Designing a minibinder for holo-[acyl-carrier-protein] synthase

This site on holo-[acyl-carrier-protein] synthase from Candidatus Marinimicrobia poses a mixed chemical problem. Its largely helical surface places positively charged arginines and lysines beside aromatic and aliphatic side chains, so a binder has to deal with charge and oily surface at once.

Target sequence: MSITGIGTDLVKIDRIQRLIHRYGERFTGKIFTLNEIAYCSKRAAPEVHFAGRFAAKEAIAKAAYQTGWMQVIPWRDIEVSSDDYGRPSVQLLTKIPGVCHVSISHDGEYALAFAIWETDHA

Starting binder, 67 residues: KMTLLEKFKELLEKGDEESKDQAFALLVFYSNGDADEDDLEELDVTVDDDDEKDFKIMYQIYMDFFN

Here is the predicted structure of the unmutated complex.
């Protein structure tokens, strides 16, 4: 297996915060799974965690497209979760070949995610 | 009233933060073409029979503009 796709995304946390404030679950329910909403809503700064997961979904999709995947991947088909140590992991409802890895960070105004795909195809 | 795609493009051309927020909200609410009446009224947009095609076009524009 080799790295055949890479994706990154940068998300303004304040935009996510304003949209959650204005629209609530009408907004979050279109993007995030129930598990993601439950996790993020319980955090001290929910907007940071929502923004991080949105950035992750976008980075993962970009990386998948770079491997040759050509279909739109619905945001809710990509579920990002954290283990007891805070490490992100990815579950995909869409069966896309390969293995995806993601990292999430935030500082100041932005959340950042970085994703790679490993596949057997060149 | 404007179509979904016309409104999306207009908001991105304005380019201020409020307009960008509204453009992103349009993309989100019309994902898979199933926005409800309350979303439509708040955004002053007319939904037509080609909403699924419009979403794909909007998503491509979004990928170019926001990323």
């Amino acid at each position: 297996m080799s790295i055949t796709g890479i994706g990154t995304d940068l998300v303004k946390i304040d935009r996510i915060q304003r949209l959650i404030h204005r629209y609530g679950e009408r907004f979050t329910g279109k993007i995030f799974t129930l598990n993601e909403i439950a996790y993020c809503s319980k955090r001290a700064a929910p907007e940071v965690h929502f923004a991080g997961r949105f950035a992750a979904k976008e980075a993962i999709a970009k990386a998948a497209y770079q491997t040759g995947w050509m279909q739109v991947i619905p945001w809710r088909d990509i579920e990002v979760s954290s283990d007891d140590y805070g490490r992100p992991s990815v579950q995909l409802l869409t069966k896309i070949p390969g293995v995806c890895h993601v990292s999430i960070s935030h500082d100041g105004e932005y959340a950042l995610a970085f994703a790679i795909w490993e596949t057997d195809h060149a | 009233k404007m179509t979904l795609l016309e409104k999306f493009k207009e908001l991105l051309e304005k380019g201020d933060e409020e307009s960008k927020d509204q453009a992103f909200a349009l993309l989100v609410f019309y994902s898979n073409g199933d926005a409800d009446e309350d979303d439509l009224e708040e955004l002053d947009v007319t939904v037509d029979d080609d909403d699924e095609k419009d979403f794909k076009i909007m998503y491509q524009i979004y990928m170019d503009f926001f990323n």

All structures and effects on binding here are computed, not measured. Each design is compared with the working design, the best so far, and mutations are always in the binder.

1. Problem: The starting binder receives D21W, L27M and L43F. D21 forms salt bridges with target R15 and R18, L27 rests against target W75, and L43 grazes target Y23. Is predicted binding better, worse or the same? Solution: Worse. W21 lies against target R15 and L19, while M27 and F43 keep the old contacts. The salt bridges at 21 vanish, as do those from binder E17 to target K12 and R15, so lost charge pairing is a likely cause.

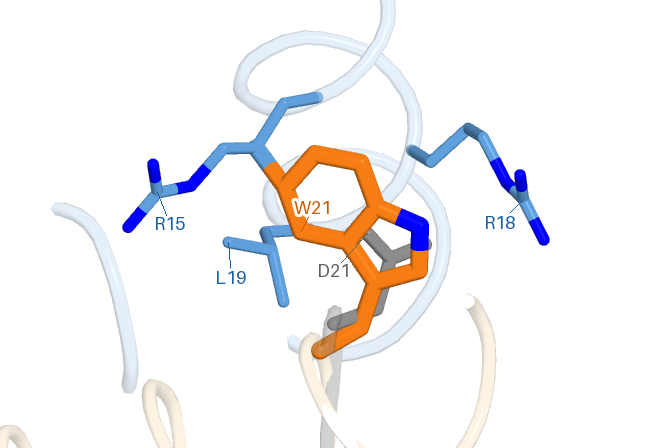
D21W near target R15, R18 and L19, with the old side chain gray, the new one orange and target residues blue. Dashes in these pictures mark polar contacts in a single prediction; some don't hold up in repeat predictions, and the text doesn't count them.

2. Problem: Consider A25P, L27V and F29D. A25 contacts target Y23, L27 target W75, and F29 target Y23 and R26. Are these mutations predicted to be beneficial? Solution: No, they are detrimental. P25 and V27 keep their partners, and D29 forms a salt bridge with target K30. That probably cannot repay the loss of an aromatic ring, and proline may also strain helix 2.

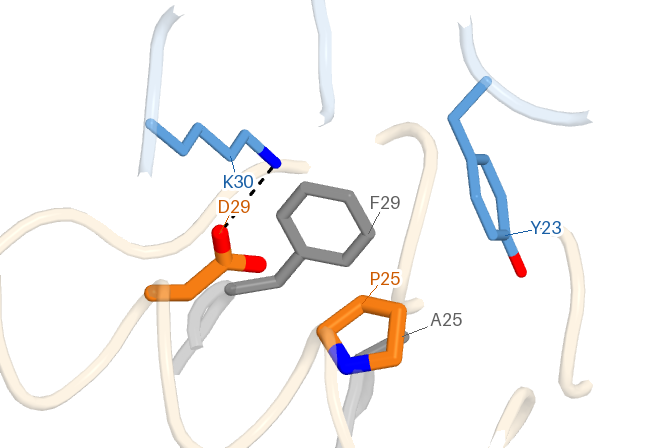
F29D and A25P with target Y23 and K30, the old binder overlaid on the new pose.

3. Problem: This design carries Q22K, F24L, V28A and D34P. Q22 skims target R22, F24 contacts target L19, F27 and F54, and V28 meets target F27, K30, I31 and W75. Loop residue D34 makes a salt bridge and hydrogen bond with target K30. Is predicted affinity enhanced? Solution: Yes, enhanced, and this becomes the working design. L24 keeps the same partners, A28 retains target F27 and I31, and binder D21 gains target L19. P34 makes no steady contact, and K22 sits near the like charge of target R22. Smaller side chains may seat helix 2 better, though no mutation can be credited alone.

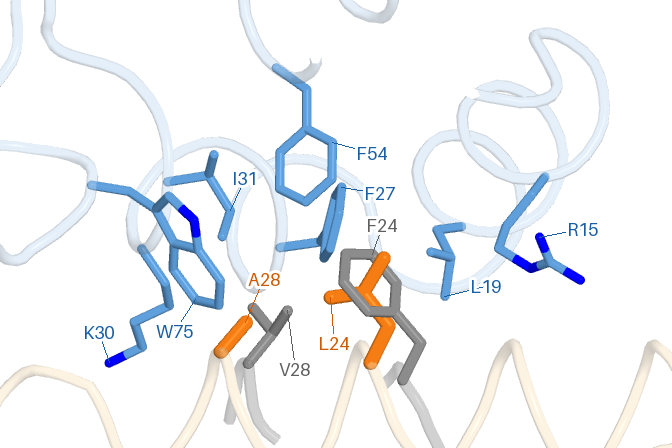
F24L and V28A among target L19, F27, K30, I31, F54 and W75.

4. Problem: Take A25F, N32E and F55Y. A25 contacts target Y23, N32 brushes target K30 and R76, and F55 rests on target V72. Could these boost binding in the model? Solution: No, they likely reduce it greatly. No reliable complex emerges, so new contacts cannot be read. Crowding by a ring at 25 is one possibility.

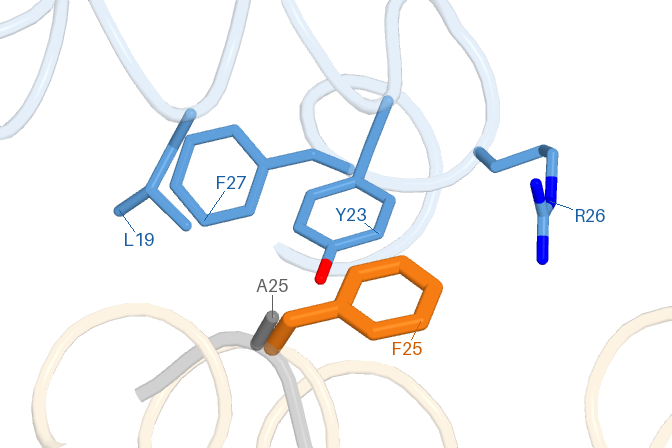
A25F with target L19, Y23, R26 and F27.

5. Problem: Suppose the working design acquires A25W, D39Y, L43E and Y62M. A25 and L43 contact target Y23, D39 forms salt bridges with target R26 and K30, and Y62 grazes target F54 and E58. Which way does predicted binding move? Solution: Sharply downward. W25 reaches target Y23, R26 and F27, and M62 meets target E58 and W75. However, Y39 has no salt bridges, E43 loses contact, and binder F29 and E42 leave target Y23. The tryptophan may be displacing its neighbours.

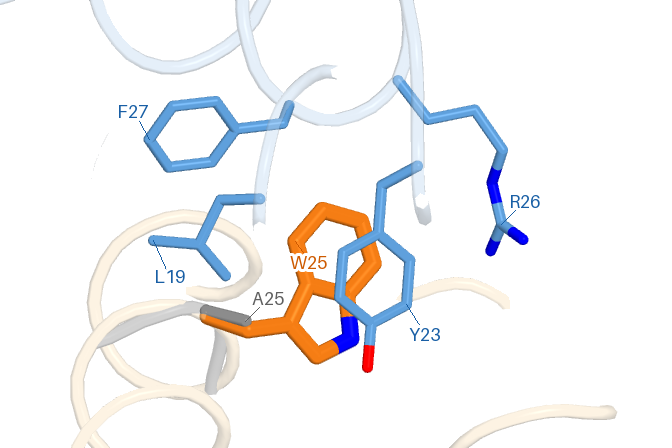
A25W beside target L19, Y23, R26 and F27.

6. Problem: The mutations are A25F, T46V and F55Y. A25 touches target Y23, F55 touches target V72, and loop residue T46 has no steady partner. What is the predicted outcome? Solution: A large reduction. F25 spreads across target Y23, R26 and F27, while binder F29 loses target Y23, R26 and K30. Contacts at 46 and 55 are unchanged, suggesting that a ring at 25 competes with F29 for space.

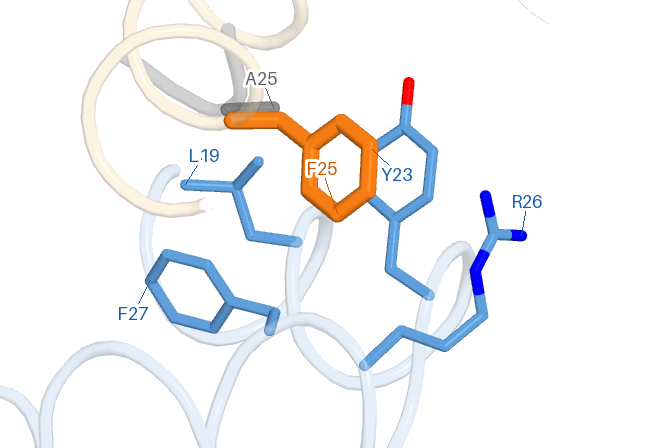
A25F shown with target L19, Y23, R26 and F27.

7. Problem: Consider D21W, A28W and S31L. D21 pairs with target R15 and R18 and touches L19, while A28 meets target F27 and I31. S31 contacts target W75 and hydrogen-bonds to the backbone of target K30. Is predicted binding better, worse or the same? Solution: Far worse, and the binder cannot be placed with confidence. Plausibly, tryptophan does not fit at 28, while the other mutations remove polar anchors.

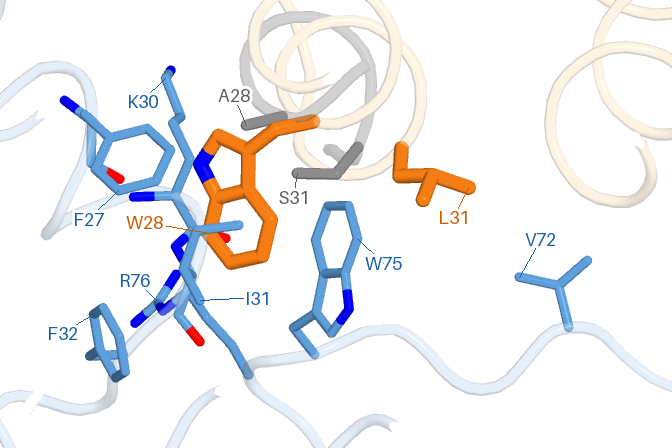
A28W and S31L with target F27, K30, I31, V72 and W75, the variant overlaid on the earlier pose.

8. Problem: This design has E17D, D21E, F29L and E42Y. E17 forms salt bridges with target K12, R15 and R18, and D21 with the same two arginines. F29 and E42 both contact target Y23 and R26, and F29 also target K30. Does the model find the set beneficial? Solution: No, it is strongly detrimental. D17 loses target K12, and E21 keeps a salt bridge only with target R18. L29 retains only target R26, and Y42 only target Y23. Side-chain length and shape appear to matter even where charge is preserved.

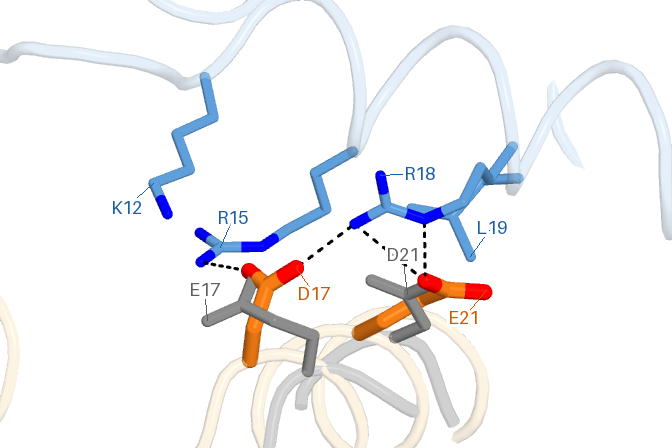
D21E and E17D with target K12, R15, R18 and L19.

9. Problem: Take K20Y, D38S and D64E. K20 lies against the like-charged target R15, D38 skims target R26, and D64 has no steady partner. Is predicted affinity enhanced? Solution: No, it is comparable, and the mutations are not kept. Y20 only grazes target R15, S38 hydrogen-bonds to target R26, and E64 stays free. Binder F29 loses target K30 and binder M63 loses target K62, so gains and losses may cancel.

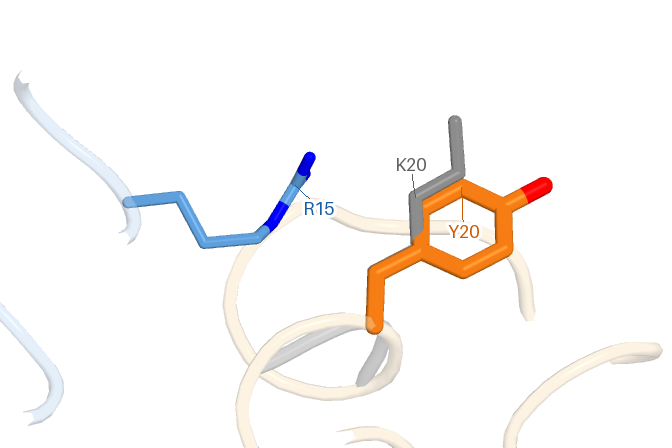
K20Y beside target R15.

10. Problem: The mutations are L24F, F29L and D38S. L24 contacts target L19, F27 and F54, F29 covers target Y23, R26 and K30, and D38 brushes target R26. Could they boost predicted binding? Solution: No, they likely reduce it greatly. F24 adds target I31 and W75, but L29 merely grazes target K30 and S38 only skims target R26. Binder D39 also loses its salt bridge to target K30. Extra contact at 24 apparently cannot replace the ring at 29.

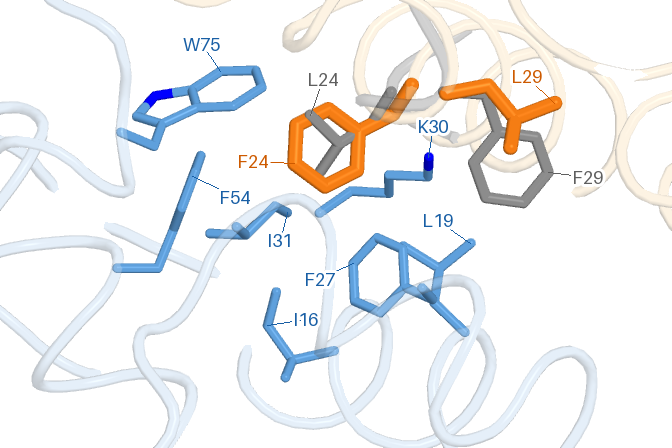
L24F and F29L among target L19, F27, K30, I31, F54 and W75.

11. Problem: Suppose the working design acquires K22E, D39E, E42A and M63V. K22 sits near target R22, D39 pairs with target R26 and K30, E42 lies against target Y23 and R26, and M63 touches target K62. Which way does predicted binding move? Solution: Downward. E22 gains a salt bridge to target R22 and a hydrogen bond to target Y23, which A42 only grazes. E39 loses target R26, and V63 shifts to target Y65, so the new charge pair may not cover these losses.

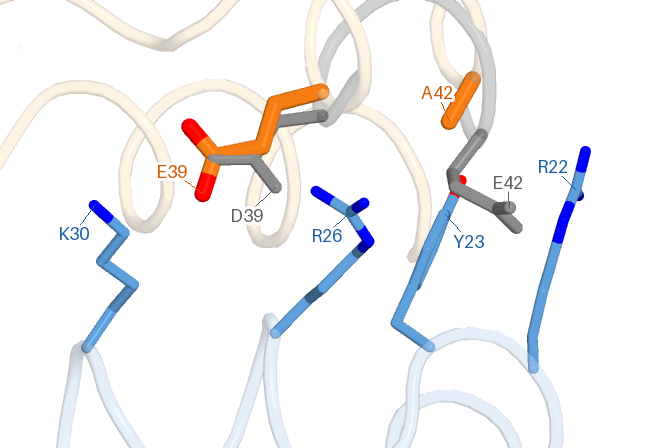
D39E and E42A with target R22, Y23, R26 and K30.

12. Problem: Consider L27W, D39W and E42Y. L27 rests on target W75, D39 pairs with target R26 and K30, and E42 contacts target Y23 and R26. What is the predicted outcome? Solution: A large reduction, with no dependable bound arrangement. Replacing acids with bulky rings probably suits this positive patch poorly, and W27 may add crowding.

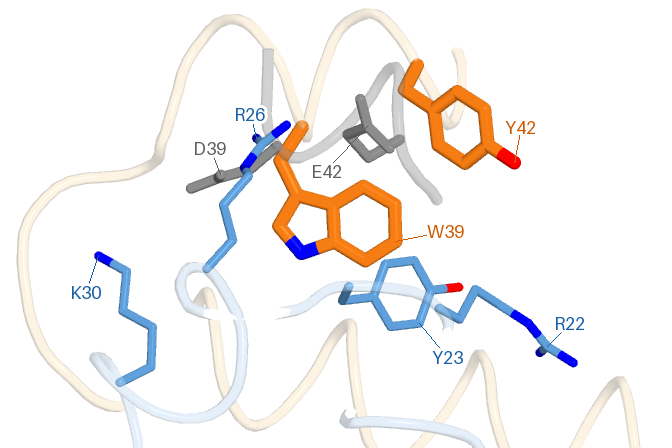
D39W and E42Y near target R22, Y23, R26 and K30.

13. Problem: This design carries E18I, L43I and F55M. E18 skims target R22, L43 contacts target Y23, and F55 contacts target V72. Is predicted binding better, worse or the same? Solution: Far worse. I18 only brushes target R18, I43 and M55 have no steady partners, and binder F29 and D39 both lose target K30. Hydrophobic character alone seems insufficient at 43 and 55, where shape may also support the binder's fold.

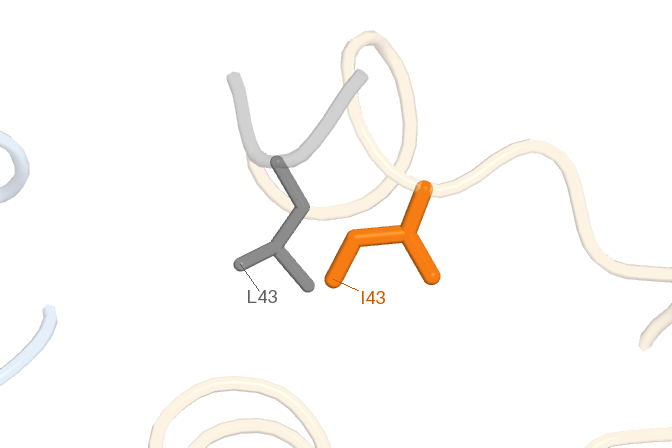
L43I, with the old binder overlaid on the new pose and no target residue near enough to draw.

14. Problem: Take L27I, F29I and L43A. L27 touches target W75, F29 covers target Y23, R26 and K30, and L43 touches target Y23. Are these predicted to be beneficial? Solution: No, they are strongly detrimental. I27 keeps its partner, but I29 only skims target K30 and A43 loses contact. Binder E42 also leaves target Y23, and uncovering that tyrosine is a likely cost.

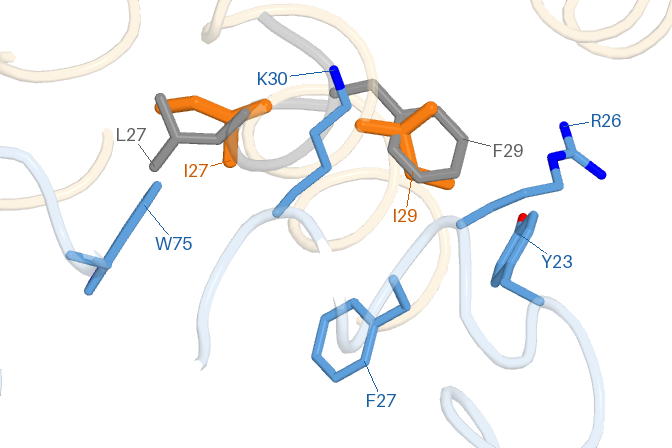
F29I and L27I with target Y23, R26, F27, K30 and W75.

15. Problem: The mutations are E18P, L24I and E42A. E18 grazes target R22, L24 contacts target L19, F27 and F54, and E42 lies against target Y23 and R26. Is predicted affinity enhanced? Solution: Yes, enhanced, and this becomes the working design. P18 has no steady partner, I24 meets target R15 and L19, and A42 only brushes its old partners. Binder N32 gains a hydrogen bond to the backbone of target K30, and binder Y62 gains one to target E58. The mutated residues' own contacts do not explain the gain, which may reflect a subtle reseating.

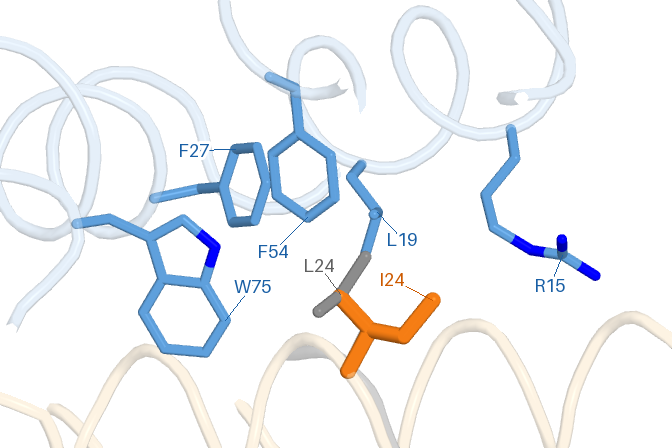
L24I among target R15, L19, F27, F54 and W75.

16. Problem: Consider D21F, K22R, A28Y and F29L. D21 pairs with target R15 and R18, and K22 skims target Y23. A28 meets target F27 and I31, and F29 covers target Y23, R26, F27 and K30. Could these boost predicted binding? Solution: No, they likely reduce it greatly, and the model finds no convincing placement. Lost charge at 21, bulk at 28 and the missing ring at 29 could all contribute.

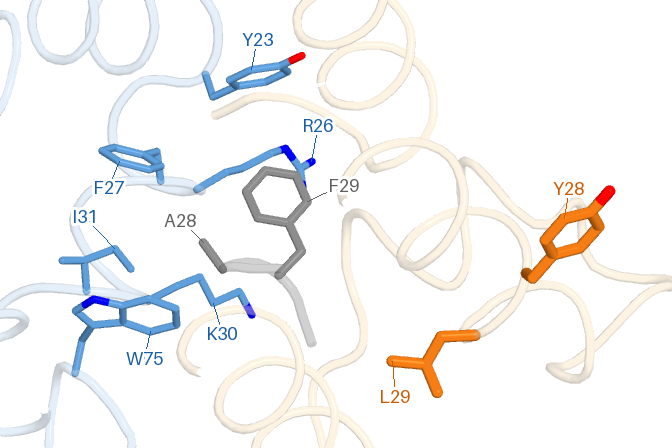
A28Y and F29L with target Y23, R26, F27, K30 and I31, the variant overlaid on the earlier pose.

17. Problem: Suppose the working design acquires I24L, A25F and N32E. I24 contacts target R15 and L19, A25 contacts target Y23, and N32 hydrogen-bonds to the backbone of target K30. Which way does predicted binding move? Solution: Steeply downward, leaving no trustworthy complex. Leucine at 24 has been accommodated before, so suspicion falls on bulk at 25, the change at 32, or both.

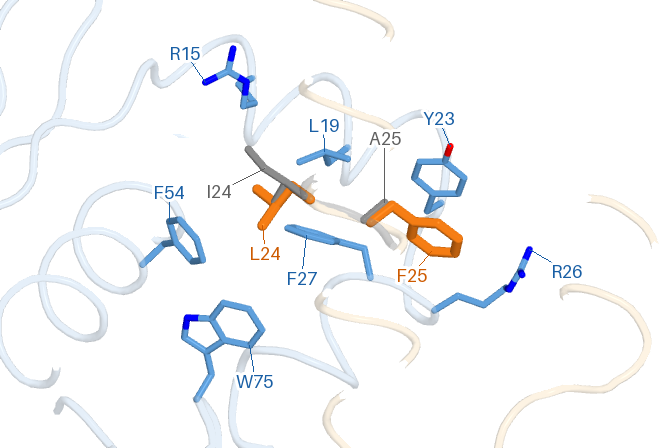
I24L and A25F with target R15, L19, Y23, R26 and F27.

18. Problem: This design has P18D, I24L and A42E. P18 has no steady partner, I24 contacts target R15 and L19, and A42 grazes target Y23 and R26. What is the predicted outcome? Solution: A reduction. D18 stays free, L24 meets target L19, F27, F54 and W75, and E42 settles against target Y23 and R26. Yet the hydrogen bonds from binder N32 and Y62 disappear, suggesting that overall seating matters more than these added contacts.

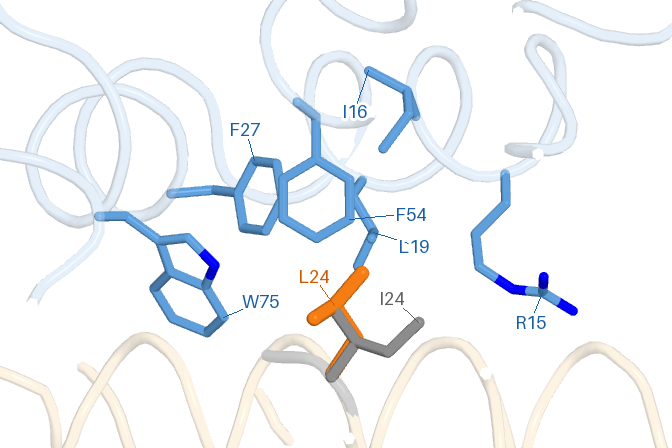
I24L among target R15, L19, F27, F54 and W75.

The best overall is design 15, which carries E18P, Q22K, F24I, V28A, D34P and E42A relative to the start. Its predicted binding is far better than the starting binder's, and its interface is modelled with confidence.

Final sequence: KMTLLEKFKELLEKGDEPSKDKAIALLAFYSNGPADEDDLEALDVTVDDDDEKDFKIMYQIYMDFFN

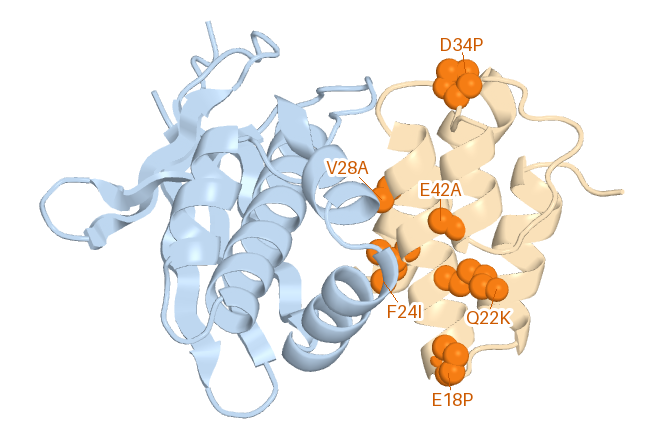
The final complex, with the target pale blue, the binder pale orange and side chains that differ from the start as orange spheres.

The predictions favor acids of the right length facing the target's positive patches: E17 for target K12, R15 and R18, D21 for target R15 and R18, and D39 for target R26 and K30. Between these, they favor compact side chains on helix 2, with I24 against target R15 and L19, A25 against target Y23, and A28 against target F27 and I31. Position 29 suits phenylalanine, whose ring spans target Y23, R26, F27 and K30.

Further hydrophobic contact comes from L27 on target W75, L43 on target Y23 and F55 on target V72. Binder N32 hydrogen-bonds to the backbone of target K30, while the tyrosines of helix 4 combine ring contact with hydrogen bonds, Y59 to target Y65 and the I73 backbone, and Y62 to target E58.

The predictions disfavor aromatic bulk at 25 or 28, replacing the acids at 21 or 39, and giving up F29 or L43. Because the mutations always come in groups, these preferences are inferred from recurring patterns and are not established for any single position.